The target is the TGS domain of GTP-binding protein 1 from Schizosaccharomyces pombe: NLYRIYTKRKGEMPDFSEALIVRKGSTIEQVCNRIHRTLAEQLKYALVWGTSAKHSPQVVGLNHRVEEGDVVTIVT

The starting design is a 77-residue minibinder: SEVFSVSSMSHDALKKILVRRIRENKFSYIKLFTKNGEVRTITADIDDDSVFPALAAFFEDILPEVDKVTLLKPDEE

Folding the sequences together gives this model.
Amino acid sequence: NLYRIYTKRKGEMPDFSEALIVRKGSTIEQVCNRIHRTLAEQLKYALVWGTSAKHSPQVVGLNHRVEEGDVVTIVT
Amino acid sequence: SEVFSVSSMSHDALKKILVRRIRENKFSYIKLFTKNGEVRTITADIDDDSVFPALAAFFEDILPEVDKVTLLKPDEE
């Protein structure tokens, strides 16, 4: 019941060597908090590639729930 | 579907209009026709109210590099 989530910086390839481990049902807010404790409050938007997005990329906010294997870009 | 030319108004005005039309008409598909000739399709998580401020910020970032925006429903894609 844990998902592996990957991050990418804008314009770069995903960093598949370092997965962020989150619980099933985690939101973008919770993903941000796993990265840095102030990141969620700085969020402008996130972009998601993966099964949580019907078409990738998808623009999402803090309440969007991620799924296994998603790649996320956090934009502040 | 609705089509907007980016050069027809200020970016600040256009981003507000785009977000309003997305919310009102449930347009979840966005085609961006970039100035370098690429067409990119993105979606928005419109069932989540937190997406609408995110969309405003997204458009603020990308409109300088875009010539045209097309808003579509899933069945129009």

The site centres on target residues His55 to His64, together with Lys44 and Tyr45. The binder's third strand forms backbone hydrogen bonds with target Pro57 and Val59, while its second helix lies across target Tyr45 and Val59. None of these binders has been made or assayed, so structures and outcomes alike are predictions. Each mutant is built from, and compared with, the best design so far, called the reference.

## Mutant 1: position 43

Once p.Thr43Ser is in place, the binder is predicted to hold the target more tightly. In the third strand, Thr43 pairs with the backbone of target Pro57 and Val59, rests against His55 and hydrogen-bonds to its backbone. Serine keeps all of this and adds a hydrogen bond to target Gln58, perhaps because the hydroxyl turns more freely without a neighbouring methyl. Binder Asp61 also gains a salt bridge to target Lys10. This mutant becomes the reference.

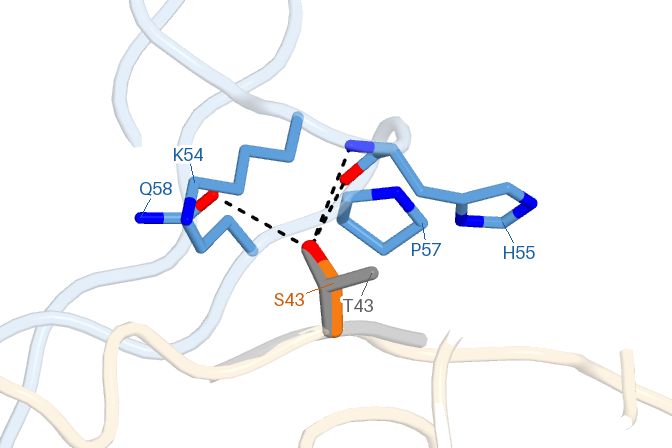
The p.Thr43Ser site, with the old side chain gray, the new one orange, and target Lys54, His55, Pro57 and Gln58 blue. These views use one predicted model apiece and draw its polar contacts as dashes; the text follows the consensus of the predictions, so the two can differ.

## Mutant 2: positions 42 and 43

Were the binder to take on p.Ile42Gln and p.Ser43Ala, the expected result would be a large loss of binding. Gln42 still meets target Pro57, adding a bond to its backbone and contact with Val59. Ala43 preserves strand pairing but loses the hydrogen bonds to target His55 and Gln58. The missing hydroxyl is a plausible cause, although the two mutations cannot be separated here.

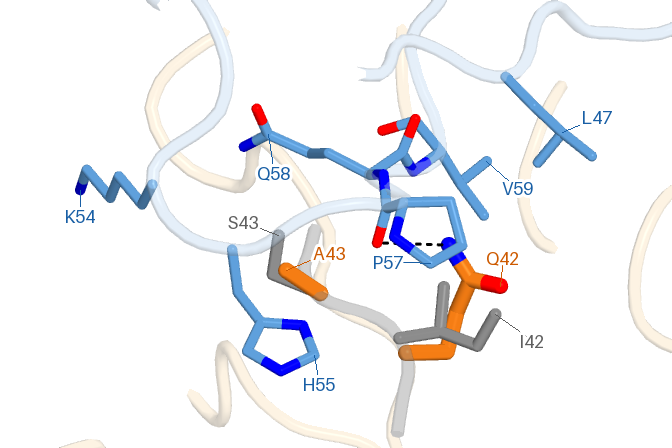
The p.Ile42Gln and p.Ser43Ala sites with target His55, Pro57, Gln58 and Val59.

## Mutant 3: position 43

The p.Ser43Ile form of the binder is predicted to grip the target far less tightly. Like alanine, isoleucine keeps the strand pairing and touches target His55 and Gln58 without hydrogen-bonding to either. Binder Thr41 also loses its backbone bond to target His55. This single mutation suggests that nonpolar contact cannot replace the hydroxyl.

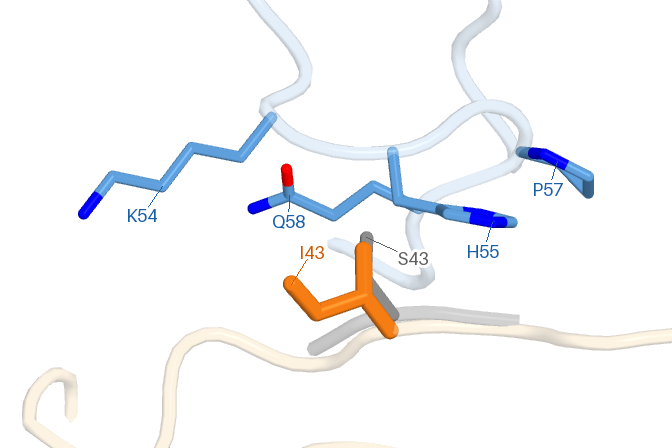
The p.Ser43Ile site with target Lys54, His55, Pro57 and Gln58.

## Mutant 4: positions 45, 48 and 57

For p.Asp45Tyr, p.Asp48Lys and p.Ala57Phe together, computed binding is sharply down. In the reference, the binder's loop residue Asp45 grazes target Gln58 and Val59, Asp48 grazes target Asn63 and His64, and helical Ala57 sits against target Lys44 and Tyr45. The mutant cannot be placed reliably on the target. Added bulk or the charge reversal could be responsible.

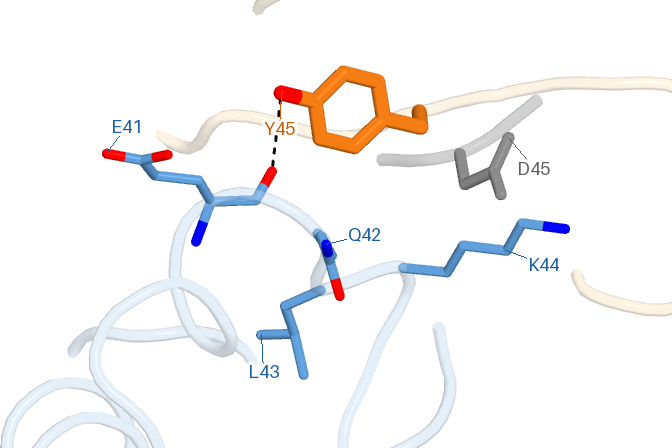
The p.Asp45Tyr site, with the old binder overlaid on the new pose beside target Glu41 to Lys44.

## Mutant 5: positions 34 and 57

The variant with p.Thr34Met and p.Ala57Gly is expected to bind slightly more tightly than the reference. Position 34, in the second strand, has no lasting target contact before or after. Gly57 only brushes target Lys44 and Tyr45, where alanine was packed, and binder Asp61 trades its salt bridge with target Lys10 for one with Lys44. Removing the methyl may make room for this pairing, but neither mutation is tested alone. Both are carried forward.

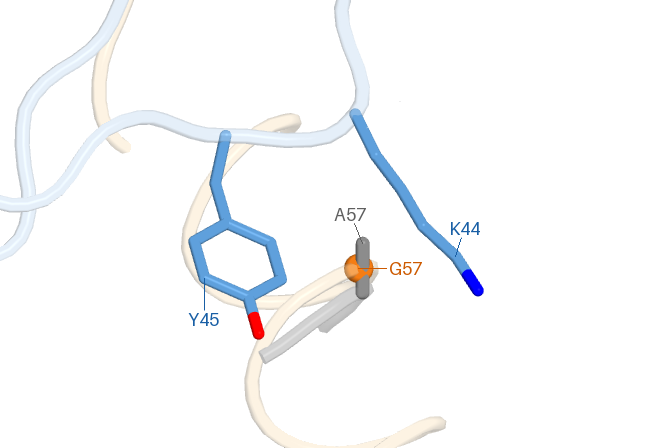
The p.Ala57Gly site with target Lys44 and Tyr45.

## Mutant 6: positions 57 and 60

All told, the variant with p.Gly57Asp and p.Glu60Tyr is modelled as binding more weakly. Asp57 restores packing against target Lys44 and Tyr45, but Tyr60, on the same helix, gives up the glutamate's salt bridge to Lys44 and finds no stable partner. Either the lost charge pair or crowding at position 57 could explain the decline.

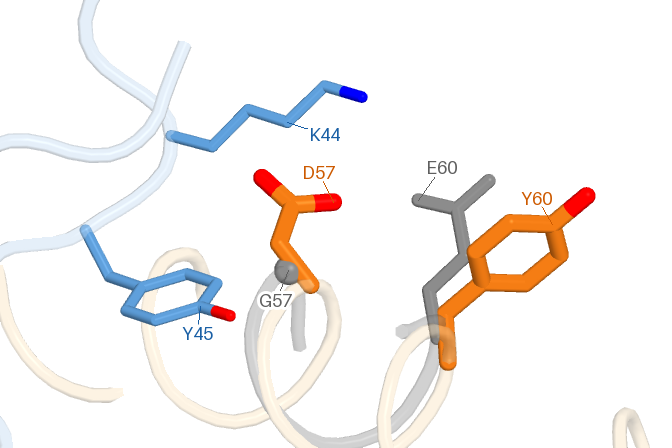
The p.Gly57Asp and p.Glu60Tyr sites with target Lys44 and Tyr45.

## Mutant 7: positions 43 and 48

Once p.Ser43Thr and p.Asp48Gln are in place, the binder is predicted to hold the target far more loosely. In the reference, Ser43 bonds to target His55 and Gln58, while Asp48 touches target Asn63 and bonds to the His64 backbone. No dependable arrangement emerges for the mutant. Since the starting design docks with Thr43, suspicion falls on Gln48 or on the combination.

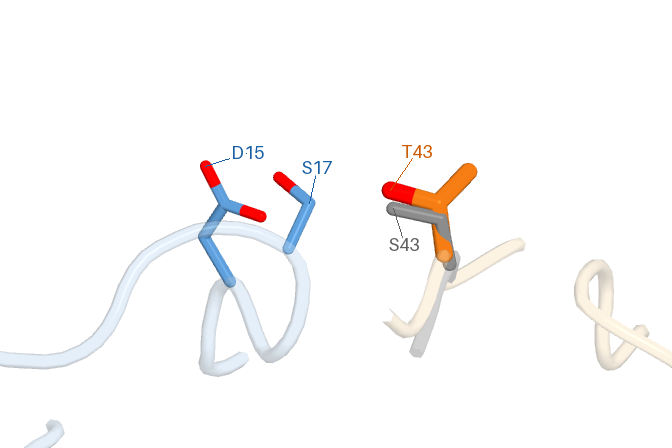
The p.Ser43Thr site, with the old binder overlaid on the new pose beside target Asp15 and Ser17.

## Mutant 8: position 51

Were the binder to take on p.Val51Phe, the predicted result would be a loss of binding. Helical Val51 nestles against target Val59 and Val60, whereas phenylalanine merely skims Gln58 and Val59. The strand contacts shift too, with binder Ile42 leaving target Pro57 and Ser43 losing its bond to the target His55 backbone. The ring appears too large for this space.

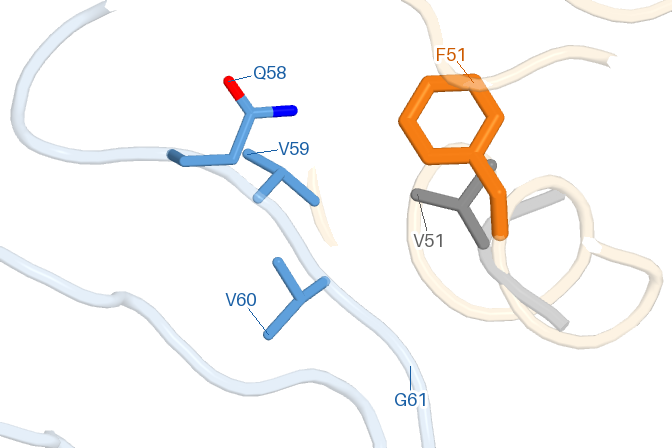
The p.Val51Phe site with target Gln58, Val59, Val60 and Gly61.

## Mutant 9: positions 46, 49 and 77

The form carrying p.Ile46Pro, p.Asp49Glu and p.Glu77Gln is computed to grip the target more tightly. None of these residues, old or new, touches the target consistently, so contacts do not explain the gain. Proline might stiffen the loop between the binding strand and helix, but its effect cannot be separated from those of helical Glu49 and terminal Gln77. All three enter the reference.

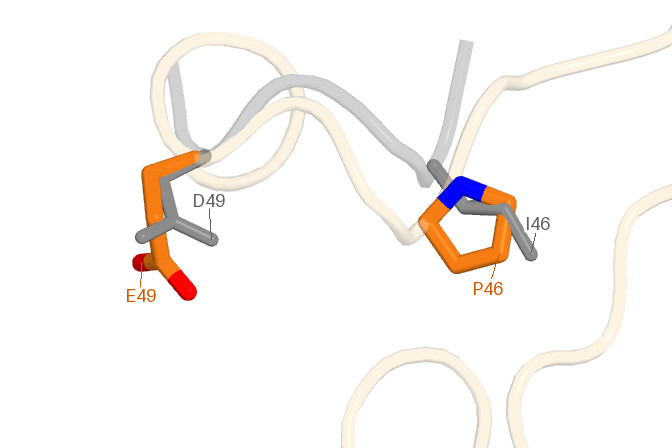
The binder's p.Ile46Pro and p.Asp49Glu sites, with no target residue near enough to draw.

## Mutant 10: position 50

For p.Ser50Tyr, predicted binding is essentially flat. Ser50, early in the second helix, touches target Gly61 and Asn63 and hydrogen-bonds to the backbone of Leu62 and Asn63. Tyrosine retains only the packing against Asn63, suggesting that these bonds are dispensable or that the ring compensates. The reference keeps serine.

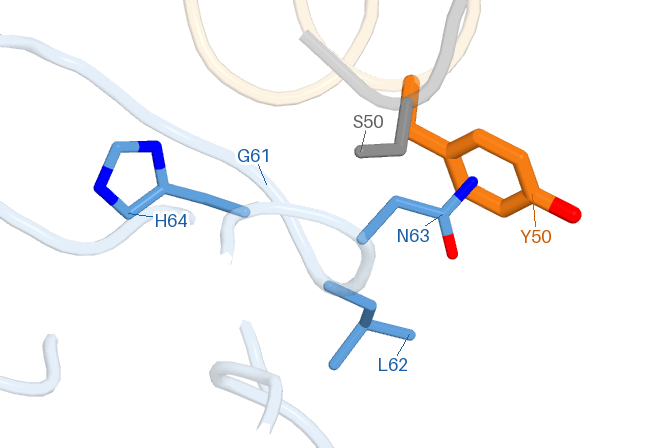
The p.Ser50Tyr site with target Gly61 to His64.

## Mutant 11: positions 42 and 44

The variant with p.Ile42Val and p.Ala44Val is expected to bind about as well as the reference. Val42 covers target Pro57 and Val59 just as isoleucine does, consistent with their similar branched shapes. Loop position 44 remains in only glancing contact with target Gln58 and Val59. Neither mutation is retained.

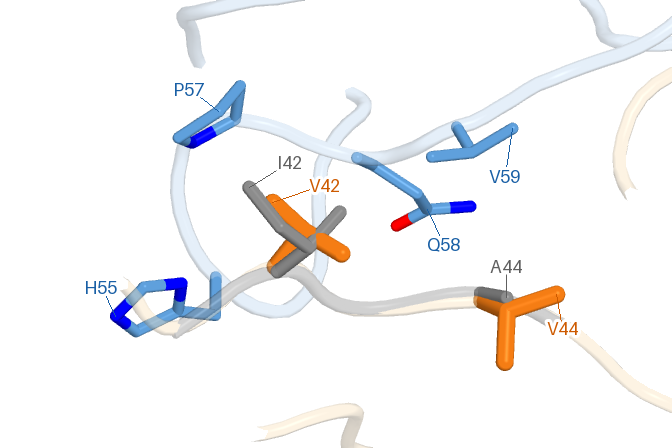
The p.Ile42Val and p.Ala44Val sites with target His55, Pro57, Gln58 and Val59.

## Mutant 12: positions 50 and 61

All told, the variant with p.Ser50Gln and p.Asp61Gln is predicted to bind much more weakly. Gln50 keeps the bonds to the backbone of target Leu62 and Asn63. Gln61 still hydrogen-bonds to target Tyr45 but, being neutral, loses the salt bridge to Lys44. Binder Ser43 also parts from target Gln58. Since position 50 tolerates tyrosine, the lost charge is the likelier cause, though it is not isolated.

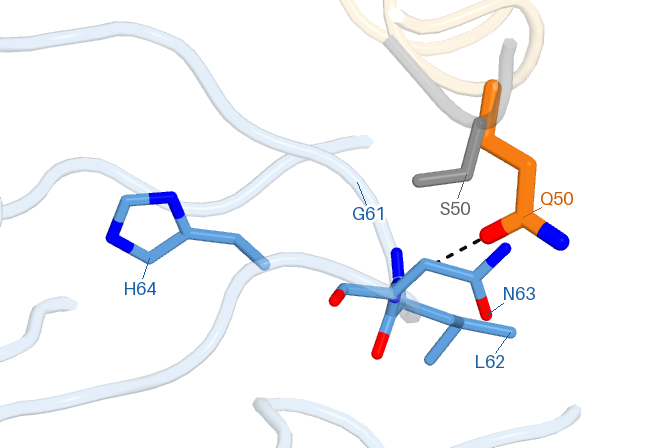
The p.Ser50Gln site with target Gly61 to His64.

## Mutant 13: position 54

Once p.Ala54Ile is in place, the binder is modelled as holding the target more loosely. Helical Ala54 rests on target Tyr45, and isoleucine reaches Val60 and Gly61 as well. However, binder Ser43 loses target Gln58, and binder Ser50 loses target Gly61. The larger side chain may wedge the surfaces out of alignment.

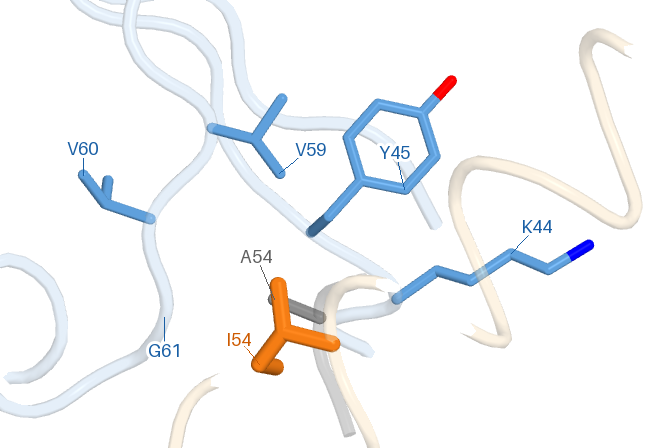
The p.Ala54Ile site with target Tyr45, Val59, Val60 and Gly61.

## Mutant 14: positions 42 and 50

Were the binder to take on p.Ile42Val and p.Ser50Asp, the computed result would be little change in binding. Val42 again preserves the packing on target Pro57 and Val59. Asp50 gives up target Gly61 and Leu62 but bonds to both the backbone and side chain of Asn63, apparently an even trade. The reference is unchanged.

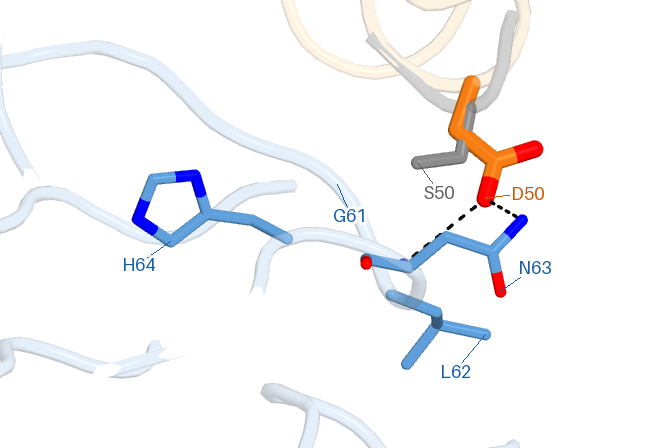
The p.Ser50Asp site with target Gly61 to His64.

## The resulting design

The best design overall is mutant 9: SEVFSVSSMSHDALKKILVRRIRENKFSYIKLFMKNGEVRTISADPDDESVFPALAGFFEDILPEVDKVTLLKPDEQ

It carries p.Thr34Met, p.Thr43Ser, p.Ile46Pro, p.Asp49Glu, p.Ala57Gly and p.Glu77Gln. Its predicted binding is far better than that of the starting design, and its interface is modelled with confidence.

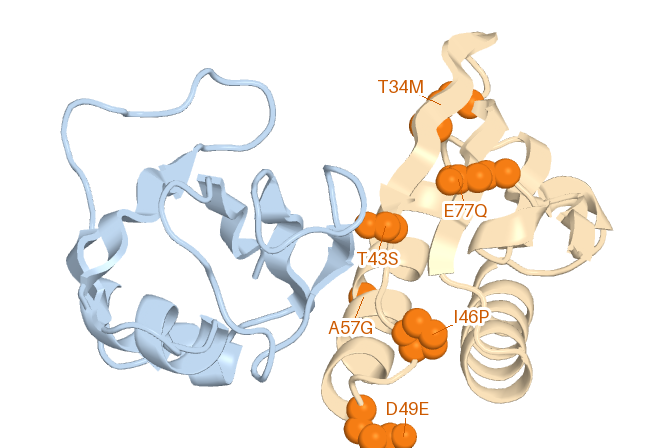
The final complex, with the target pale blue, the binder pale orange and the mutated side chains as orange spheres.

The predictions favor a binder strand paired with target Pro57 and Val59, with isoleucine or valine at position 42 and a small hydroxyl side chain, preferably serine, at 43. On the helix, they favor compact residues at 51 and 54, and probably at 57. Binder Leu55 and Phe58, never varied here, supply hydrophobic cover for target Val59. Acidic residues at 61, and possibly 60, appear to suit target Lys44, while position 50 accepts serine, tyrosine or aspartate.

The same predictions argue against nonpolar residues at binder position 43, bulk at 51 or 54, and removing negative charge near target Lys44. Replacing binder Asp48 also looks risky, although that evidence comes only from combined mutations.